# Designing a nanobody against the Streptomyces K structural protein

Target, K structural protein: MSAPSAHPRHGRRFGVDIQPITSTETVTADRAWLMNLHGSGMNTTITLDVTKFTSGTHYVAASGPLMPYHRFKSGLPLGRLTASGLYAPYKADATDGSEVLAGLLATETTFNPTTTKVAAALLVHGQVKTAKLPVALTVPAAEDRTDSIVFTA

Starting nanobody (both chains numbered sequentially): EVQLVESGGGLVQAGGSLRLSCAASGFTISKARTTWYRQAPGKEREWVAAINRKGIINYADSVKGRFTISRDNSKNTVYLQMNSLKPEDTAVYYCNVVTIPGRRTLADYWGQGTQVTVSS

Predicted structure:
Amino acid sequence: MSAPSAHPRHGRRFGVDIQPITSTETVTADRAWLMNLHGSGMNTTITLDVTKFTSGTHYVAASGPLMPYHRFKSGLPLGRLTASGLYAPYKADATDGSEVLAGLLATETTFNPTTTKVAAALLVHGQVKTAKLPVALTVPAAEDRTDSIVFTA
Amino acid sequence: EVQLVESGGGLVQAGGSLRLSCAASGFTISKARTTWYRQAPGKEREWVAAINRKGIINYADSVKGRFTISRDNSKNTVYLQMNSLKPEDTAVYYCNVVTIPGRRTLADYWGQGTQVTVSS
């Protein structure tokens, strides 16, 4: 059951716009509504390095003619490889850039088993239940992440 | 102003050793991932070794057992000890630093490079 995109609690300009505009945080919250409004539901387009992912753990393998494609699980924690700019599974103990959490794979993503690079959507903000992720995540400290996701248990 | 200065390169005979230094100013090296890359003329830049903020270290297969990366926080410097050098190690060596100074934004800095030449 999805919550309706509720109108009257519309928040911004015509519903319930009661936000004070002042200091850095208040001004950031006015521009955070630009970032949140513009980032809400907006995902960054990225390219995955398929060679860094593991069947079973990260994707469901193709199985026969009726299921000819591999399928990445939505919600996979991802990091950006510094050398290639491609994205790989977040790994806290890496040294290649994937030790920095960049966000989550926004949607289930199918790909041809012979493909080594796959276009995908990165979720970089929002509220997420950590227990519902497809792989375990210990949320890293601020120095090891670039996402703006609020993780809850 | 952030600066990275590589030093310690030079000419050495095969089998010899050199220690490269990457000295940082304008930020704290222990809060960053430091990576050594190398580039020979006409070739693509090659990843060599890295040490991340937590002190985790990885090496390229071609240098494992011969090269050792280390970090001295009191000198704000990362080192690459290169032993058993081979002519194939001849390249300009660069240090690269990546950190997140705030606002969830990566900052990426490069040094000028130091030449290592290994003669047979």

Every structure and outcome here is a computed prediction, not a laboratory measurement.

## Candidate 1

Problem: In the binder's CDR2, K54 grazes target A92 and D144, while N58 hydrogen-bonds to and rests on target T95. With K54W and N58Y, is the binder predicted to hold on any differently?

Solution: Yes, it is predicted to lose much of its hold, so the starting design remains the reference. No reliable pose emerges. The aromatic rings may be too bulky, though either edit could be responsible.

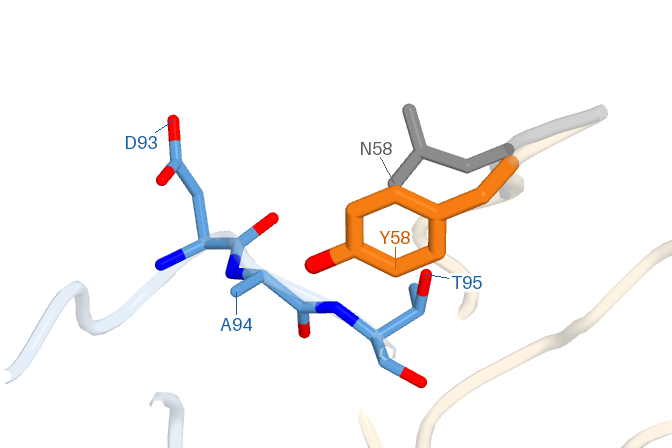
N58Y near target D93, A94 and T95, laid onto the earlier pose, with the old side chain gray, the new one orange and target residues blue. Only one of the repeated predictions is pictured each time, with dashes for its possible hydrogen bonds; the text follows the consensus of the predictions, so the two can differ.

## Candidate 2

Problem: I100, in the binder's CDR3, lies against target V100 and E143 through T146. Would the binder be expected to bind better or worse after I100M?

Solution: Better, by the prediction, and this becomes the reference. M100 rests on target E143 alone. An unbranched, flexible side chain may fit more comfortably, but the reduced contact does not explain the gain.

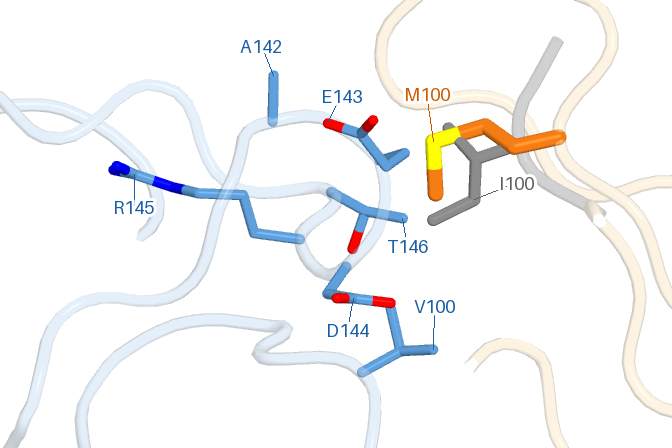
I100M beside target V100 and A142 through T146.

## Candidate 3

Problem: In the binder's CDR3, P101 makes no consistent target contact and D108 only brushes target T82. Will P101V and D108E strengthen predicted engagement?

Solution: Yes, modelled engagement is stronger, and both edits join I100M in the reference. V101 still has no consistent partner, and E108 still just brushes target T82. The contacts offer no explanation, although replacing proline could let the loop relax.

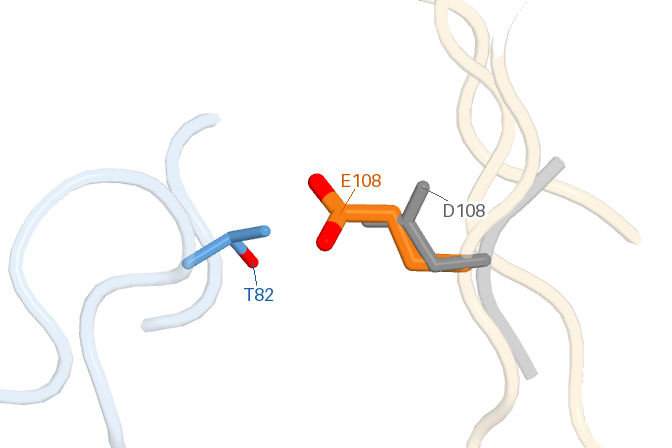
D108E near target T82.

## Candidate 4

Problem: In the current reference, binder K54 hydrogen-bonds to the target's A92 backbone and forms a salt bridge with its D144, while binder M100 rests on target T146. Would the K54Y, M100L variant be expected to bind better or worse than the reference?

Solution: Far worse in the prediction, so the reference stands. Y54 touches and hydrogen-bonds to target D144, and L100 meets target E143. Losing the charge pairing and backbone bond at 54 is a plausible cause, but leucine may contribute.

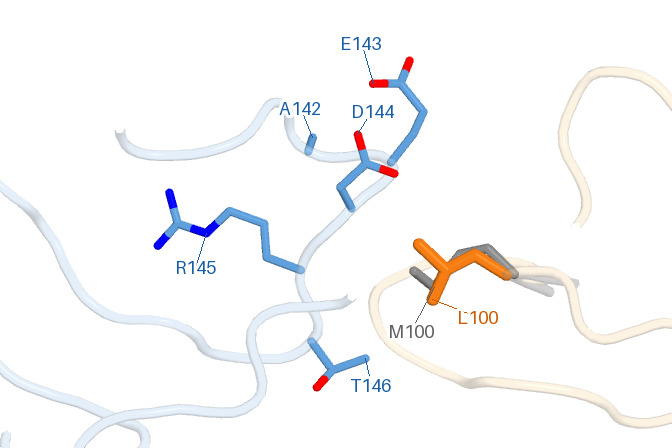
M100L beside target A142 through T146.

## Candidate 5

Problem: Binder I56, in CDR2, leans on target D93. Binder R104, in CDR3, lies against target T146 and S148, hydrogen-bonding to the latter. Would I56K and R104Y disrupt predicted binding?

Solution: Yes, modelled binding weakens, and neither edit is kept. K56 touches target D93 without forming a salt bridge, Y104 lies against target D147 and S148, and binder N52 gains contact with target E99. The lost hydrogen bond, or an unpaired charge at 56, may account for the decline.

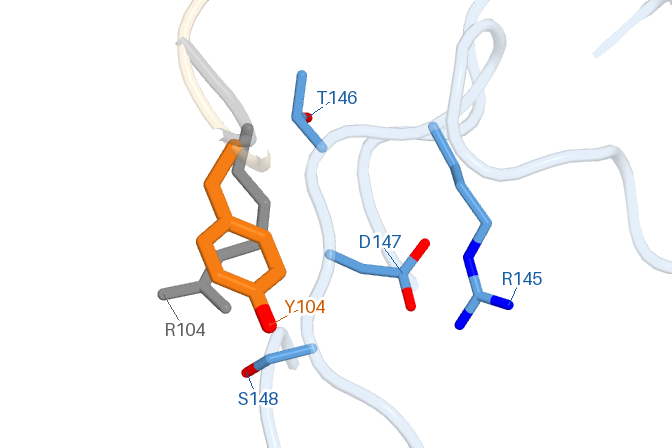
R104Y beside target R145 through S148.

## Candidate 6

Problem: Binder R33, in CDR1, hydrogen-bonds to target T82 and the T95 backbone, touches T95 and E99, and forms a salt bridge with E99. Binder K54 bonds to the target's A92 backbone and D144. Do R33K and K54G change the predicted hold?

Solution: Yes, the computed hold is much weaker, and the reference stays. K33 pairs with target D144 instead, G54's backbone hydrogen-bonds to target E99, and binder N52 also touches E99. These probably compensate poorly: lysine lacks arginine's broad hydrogen-bonding head, and glycine has no side chain to offer.

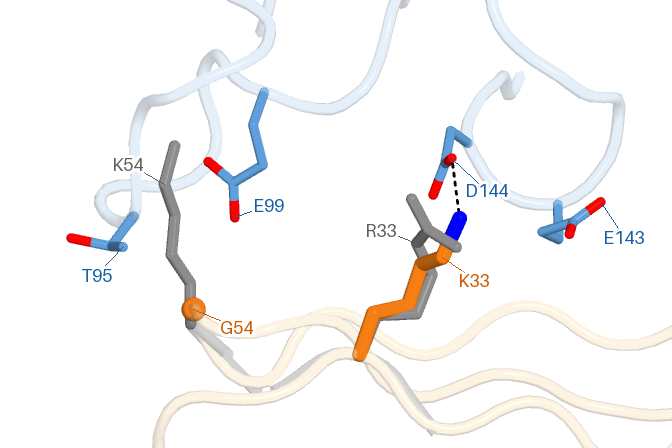
R33K and K54G among target T95, E99, E143 and D144, with the old binder laid onto the new pose.

## Candidate 7

Problem: Binder N52, in CDR2, hydrogen-bonds to the target's A94 backbone and sits against its T95. Would predicted binding be better or worse after N52L?

Solution: Much worse, according to the model, so N52 stays. L52 touches target T95 and E99 but cannot hydrogen-bond through its side chain. Binder K54 also loses its bond to target A92, and binder N58 its bond to target T95. The small amide appears to help seat its neighbours.

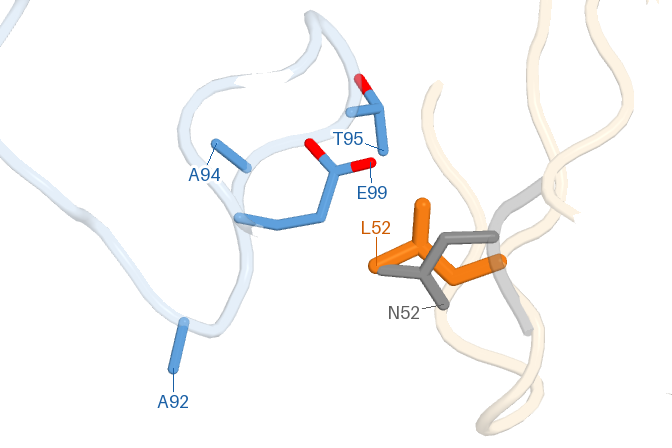
N52L beside target A92, A94, T95 and E99.

## Candidate 8

Problem: Binder K54 bonds to the target's A92 backbone and D144, and binder I56 leans on target D93. Will K54R and I56Y let the binder engage more strongly in the model?

Solution: Yes, predicted engagement is stronger, and both edits enter the reference. R54 keeps the salt bridge, lies against target A92 and D144, and hydrogen-bonds to target Y90. Y56 covers target A92 and D93. Binder N52 adds a bond to the target's A92 backbone and contact with its E99, while binder N58 bonds to the target's D93 backbone. Arginine's reach and tyrosine's broad face may seat CDR2 more snugly, though their contributions cannot be separated.

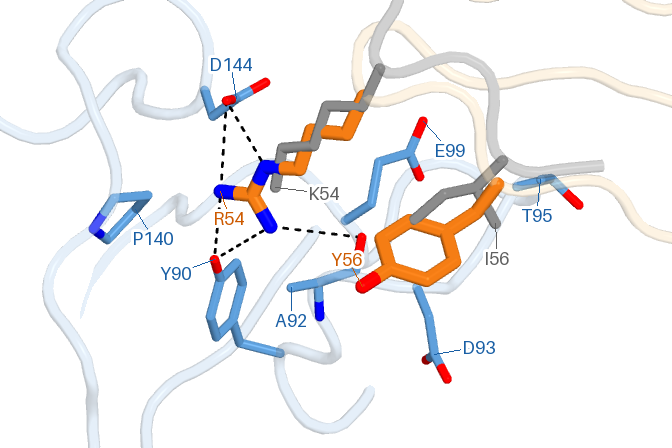
K54R and I56Y among target Y90, A92, D93, T95, E99, P140 and D144.

## Candidate 9

Problem: Binder R33 contacts target T82, T95 and E99, and binder R54 contacts target Y90, A92 and D144, each forming a salt bridge with its acidic partner. Would the R33E, R54F variant be expected to bind better or worse than the reference?

Solution: Far worse, with no dependable pose predicted, so the reference is unchanged. Glutamate would probably repel target E99, and phenylalanine cannot pair with target D144.

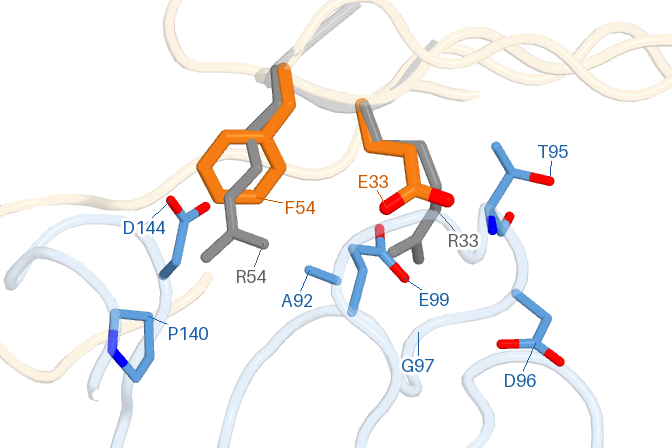
R33E and R54F near target A92, T95, E99 and D144, laid onto the earlier pose.

## Candidate 10

Problem: Binder M100 now rests on target E143 and T146. Binder R104 touches target T146 and S148 and hydrogen-bonds to S148. Would M100R and R104H disrupt modelled binding?

Solution: No, predicted binding looks about the same, and the reference is retained. R100 touches target E143 and hydrogen-bonds to the A142 and R145 backbones. H104 keeps the bond to target S148 and adds one to the T146 backbone, while binder L106 gains contact with target V100. This region seems to accept alternative polar arrangements, unless the edits offset each other.

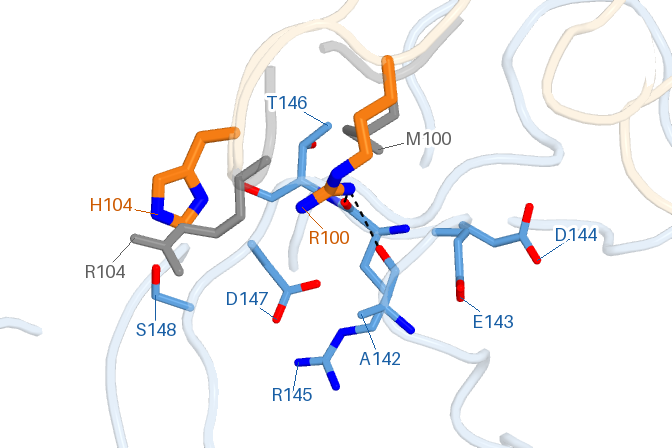
M100R and R104H along target A142 through S148.

## Candidate 11

Problem: Binder Y56 covers target A92 and D93. Binder N58 hydrogen-bonds to the target's D93 backbone and to T95, which it also lies against. With Y56T and N58V, does the predicted hold differ?

Solution: Yes, the modelled hold loosens greatly, and both edits are dropped. T56 touches target D93 and T95, V58 merely rests on T95, and binder N52 loses its bond to target A92. Smaller coverage and missing hydrogen bonds probably leave this target loop poorly held.

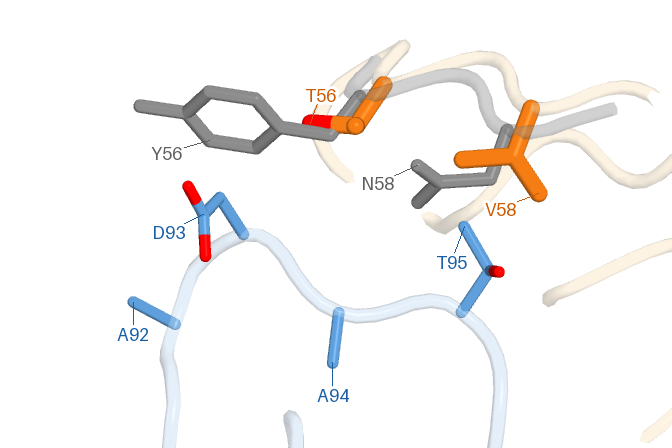
Y56T and N58V beside target A92 through T95.

## Candidate 12

Problem: Binder N52 hydrogen-bonds to the target's A92 and A94 backbones and touches its T95 and E99. Binder L106, in CDR3, rests on target T146. Would the binder be expected to bind better or worse after N52H and L106V?

Solution: Far worse in the prediction, leaving the reference in place. H52 retains only contact with target E99, and the shorter V106 scarcely reaches target T146. Binder R54 loses its bond to target Y90 and its packing against A92 and D144. Histidine may distort CDR2's fit, though valine could share the blame.

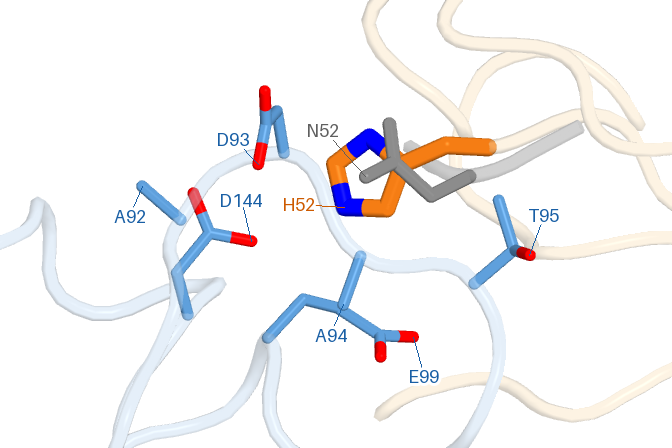
N52H near target A92 through T95, E99 and D144.

## Candidate 13

Problem: Binder N52 sits against target T95 and E99, bonded to the A92 and A94 backbones. Will N52Y strengthen predicted engagement?

Solution: No, computed engagement is much weaker, so the edit is discarded. The model finds no trustworthy pose. Since this edit stands alone, it suggests that the space suited to asparagine cannot take a large ring, even one bearing a hydroxyl.

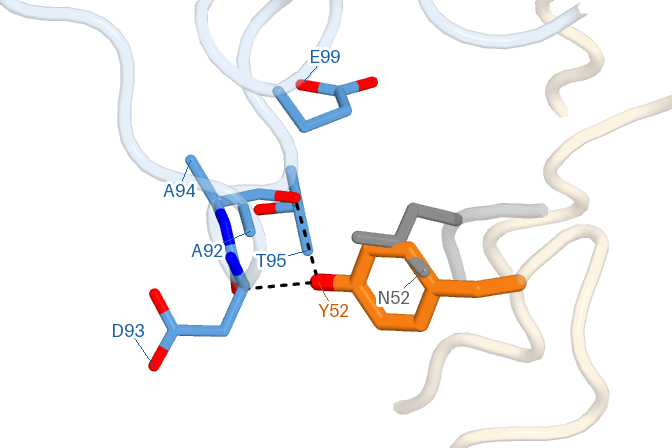
N52Y near target A92 through T95 and E99.

## Candidate 14

Problem: Binder N52 hydrogen-bonds to the target's A92 and A94 backbones, and binder N58 to its D93 backbone and T95. Would the N52H, N58Y variant be expected to bind better or worse than the reference?

Solution: Far worse by the prediction, and the reference remains. No convincing pose appears. Rings probably cannot reproduce the amides' bonding geometry, although neither edit is tested alone.

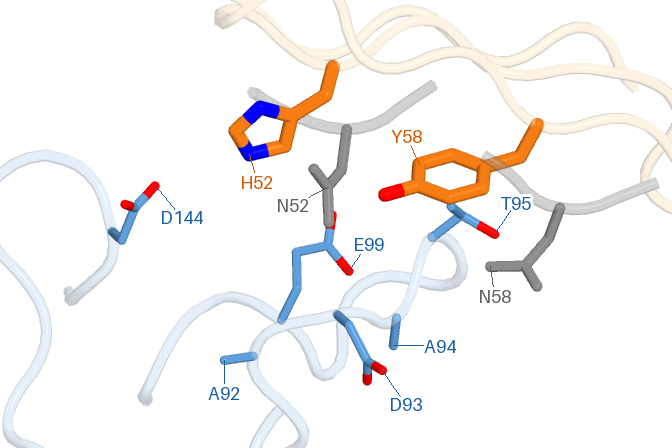
N52H and N58Y near target A92 through T95, E99 and D144.

## Candidate 15

Problem: Binder A50, in CDR2, rests on target T95. Binder R54 hydrogen-bonds to target Y90, touches A92 and pairs with D144. Would A50N and R54I disrupt predicted binding?

Solution: Yes, modelled binding is severely disrupted, and neither edit is kept. N50 hydrogen-bonds to target T95 and its backbone, but I54 only skims target A92 and D144. The pose moves, and binder N58 loses its bond to target D93. The new bonds may not offset the missing salt bridge, or N50 may itself displace the loop.

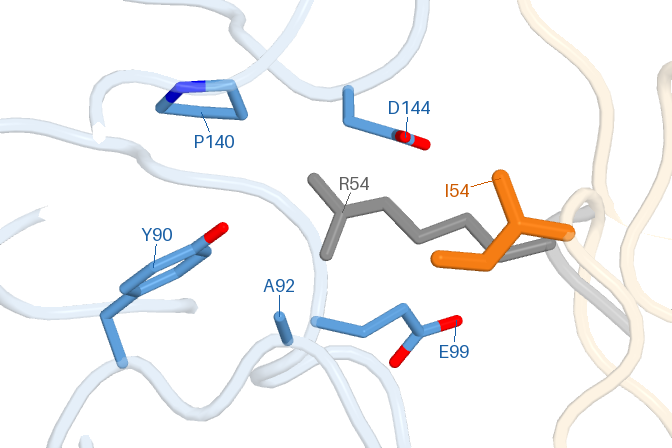
R54I near target Y90, A92, E99, P140 and D144.

## Candidate 16

Problem: Binder N52 bonds to the target's A92 and A94 backbones, while binder V98, in CDR3, just grazes target T82. Do N52M and V98T change the predicted hold?

Solution: Yes, the predicted hold is far weaker, so the reference stands. No pose is reliable. Methionine's lack of an amide is the likelier cause, given the other edits at 52, but V98T cannot be excluded.

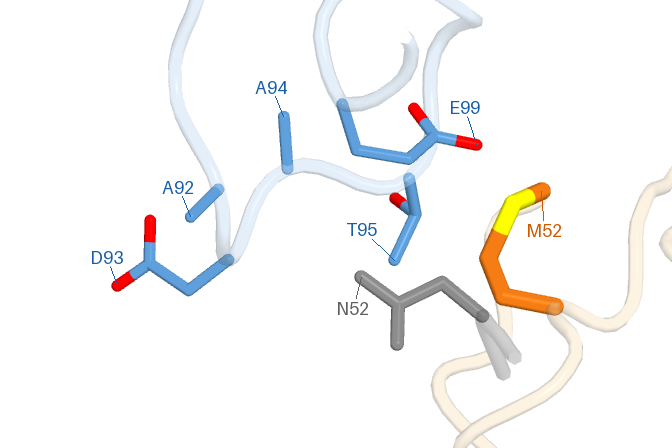
N52M near target A92 through T95 and E99.

## What this target wants

The best design is candidate 8, which carries K54R, I56Y, I100M, P101V and D108E. It has a confidently modelled interface and is predicted to bind far better than the starting nanobody.

Final sequence: EVQLVESGGGLVQAGGSLRLSCAASGFTISKARTTWYRQAPGKEREWVAAINRRGYINYADSVKGRFTISRDNSKNTVYLQMNSLKPEDTAVYYCNVVTMVGRRTLAEYWGQGTQVTVSS

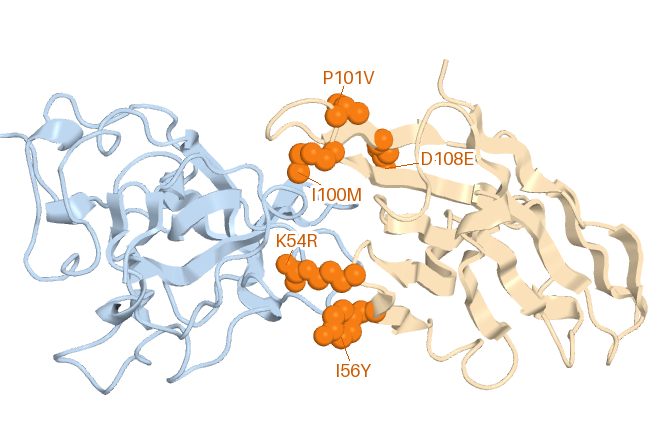
The final complex, with the target pale blue, the binder pale orange and side chains that differ from the start as orange spheres.

The predictions favor positive charge facing the target's acidic loops: binder R33 at target E99, and binder R53 and R54 at target D144. R53 is never varied, and edits at 33 and 54 always come paired, so their individual importance is inferred.

Around target A92 through T95, they favor small hydrogen-bonding amides at binder 52 and 58, with tyrosine alongside at 56. The evidence is clearest for N52, where lone edits are very costly.

Along target E143 through S148, they favor methionine over isoleucine at binder 100, a hydrogen-bonding side chain at 104, and leucine retained at 106. V101 and E108 help as a pair, for reasons the contacts leave open.

The predictions argue against replacing either asparagine with a ring or hydrophobic side chain, removing the positive charge at 54, or giving up arginine at 33.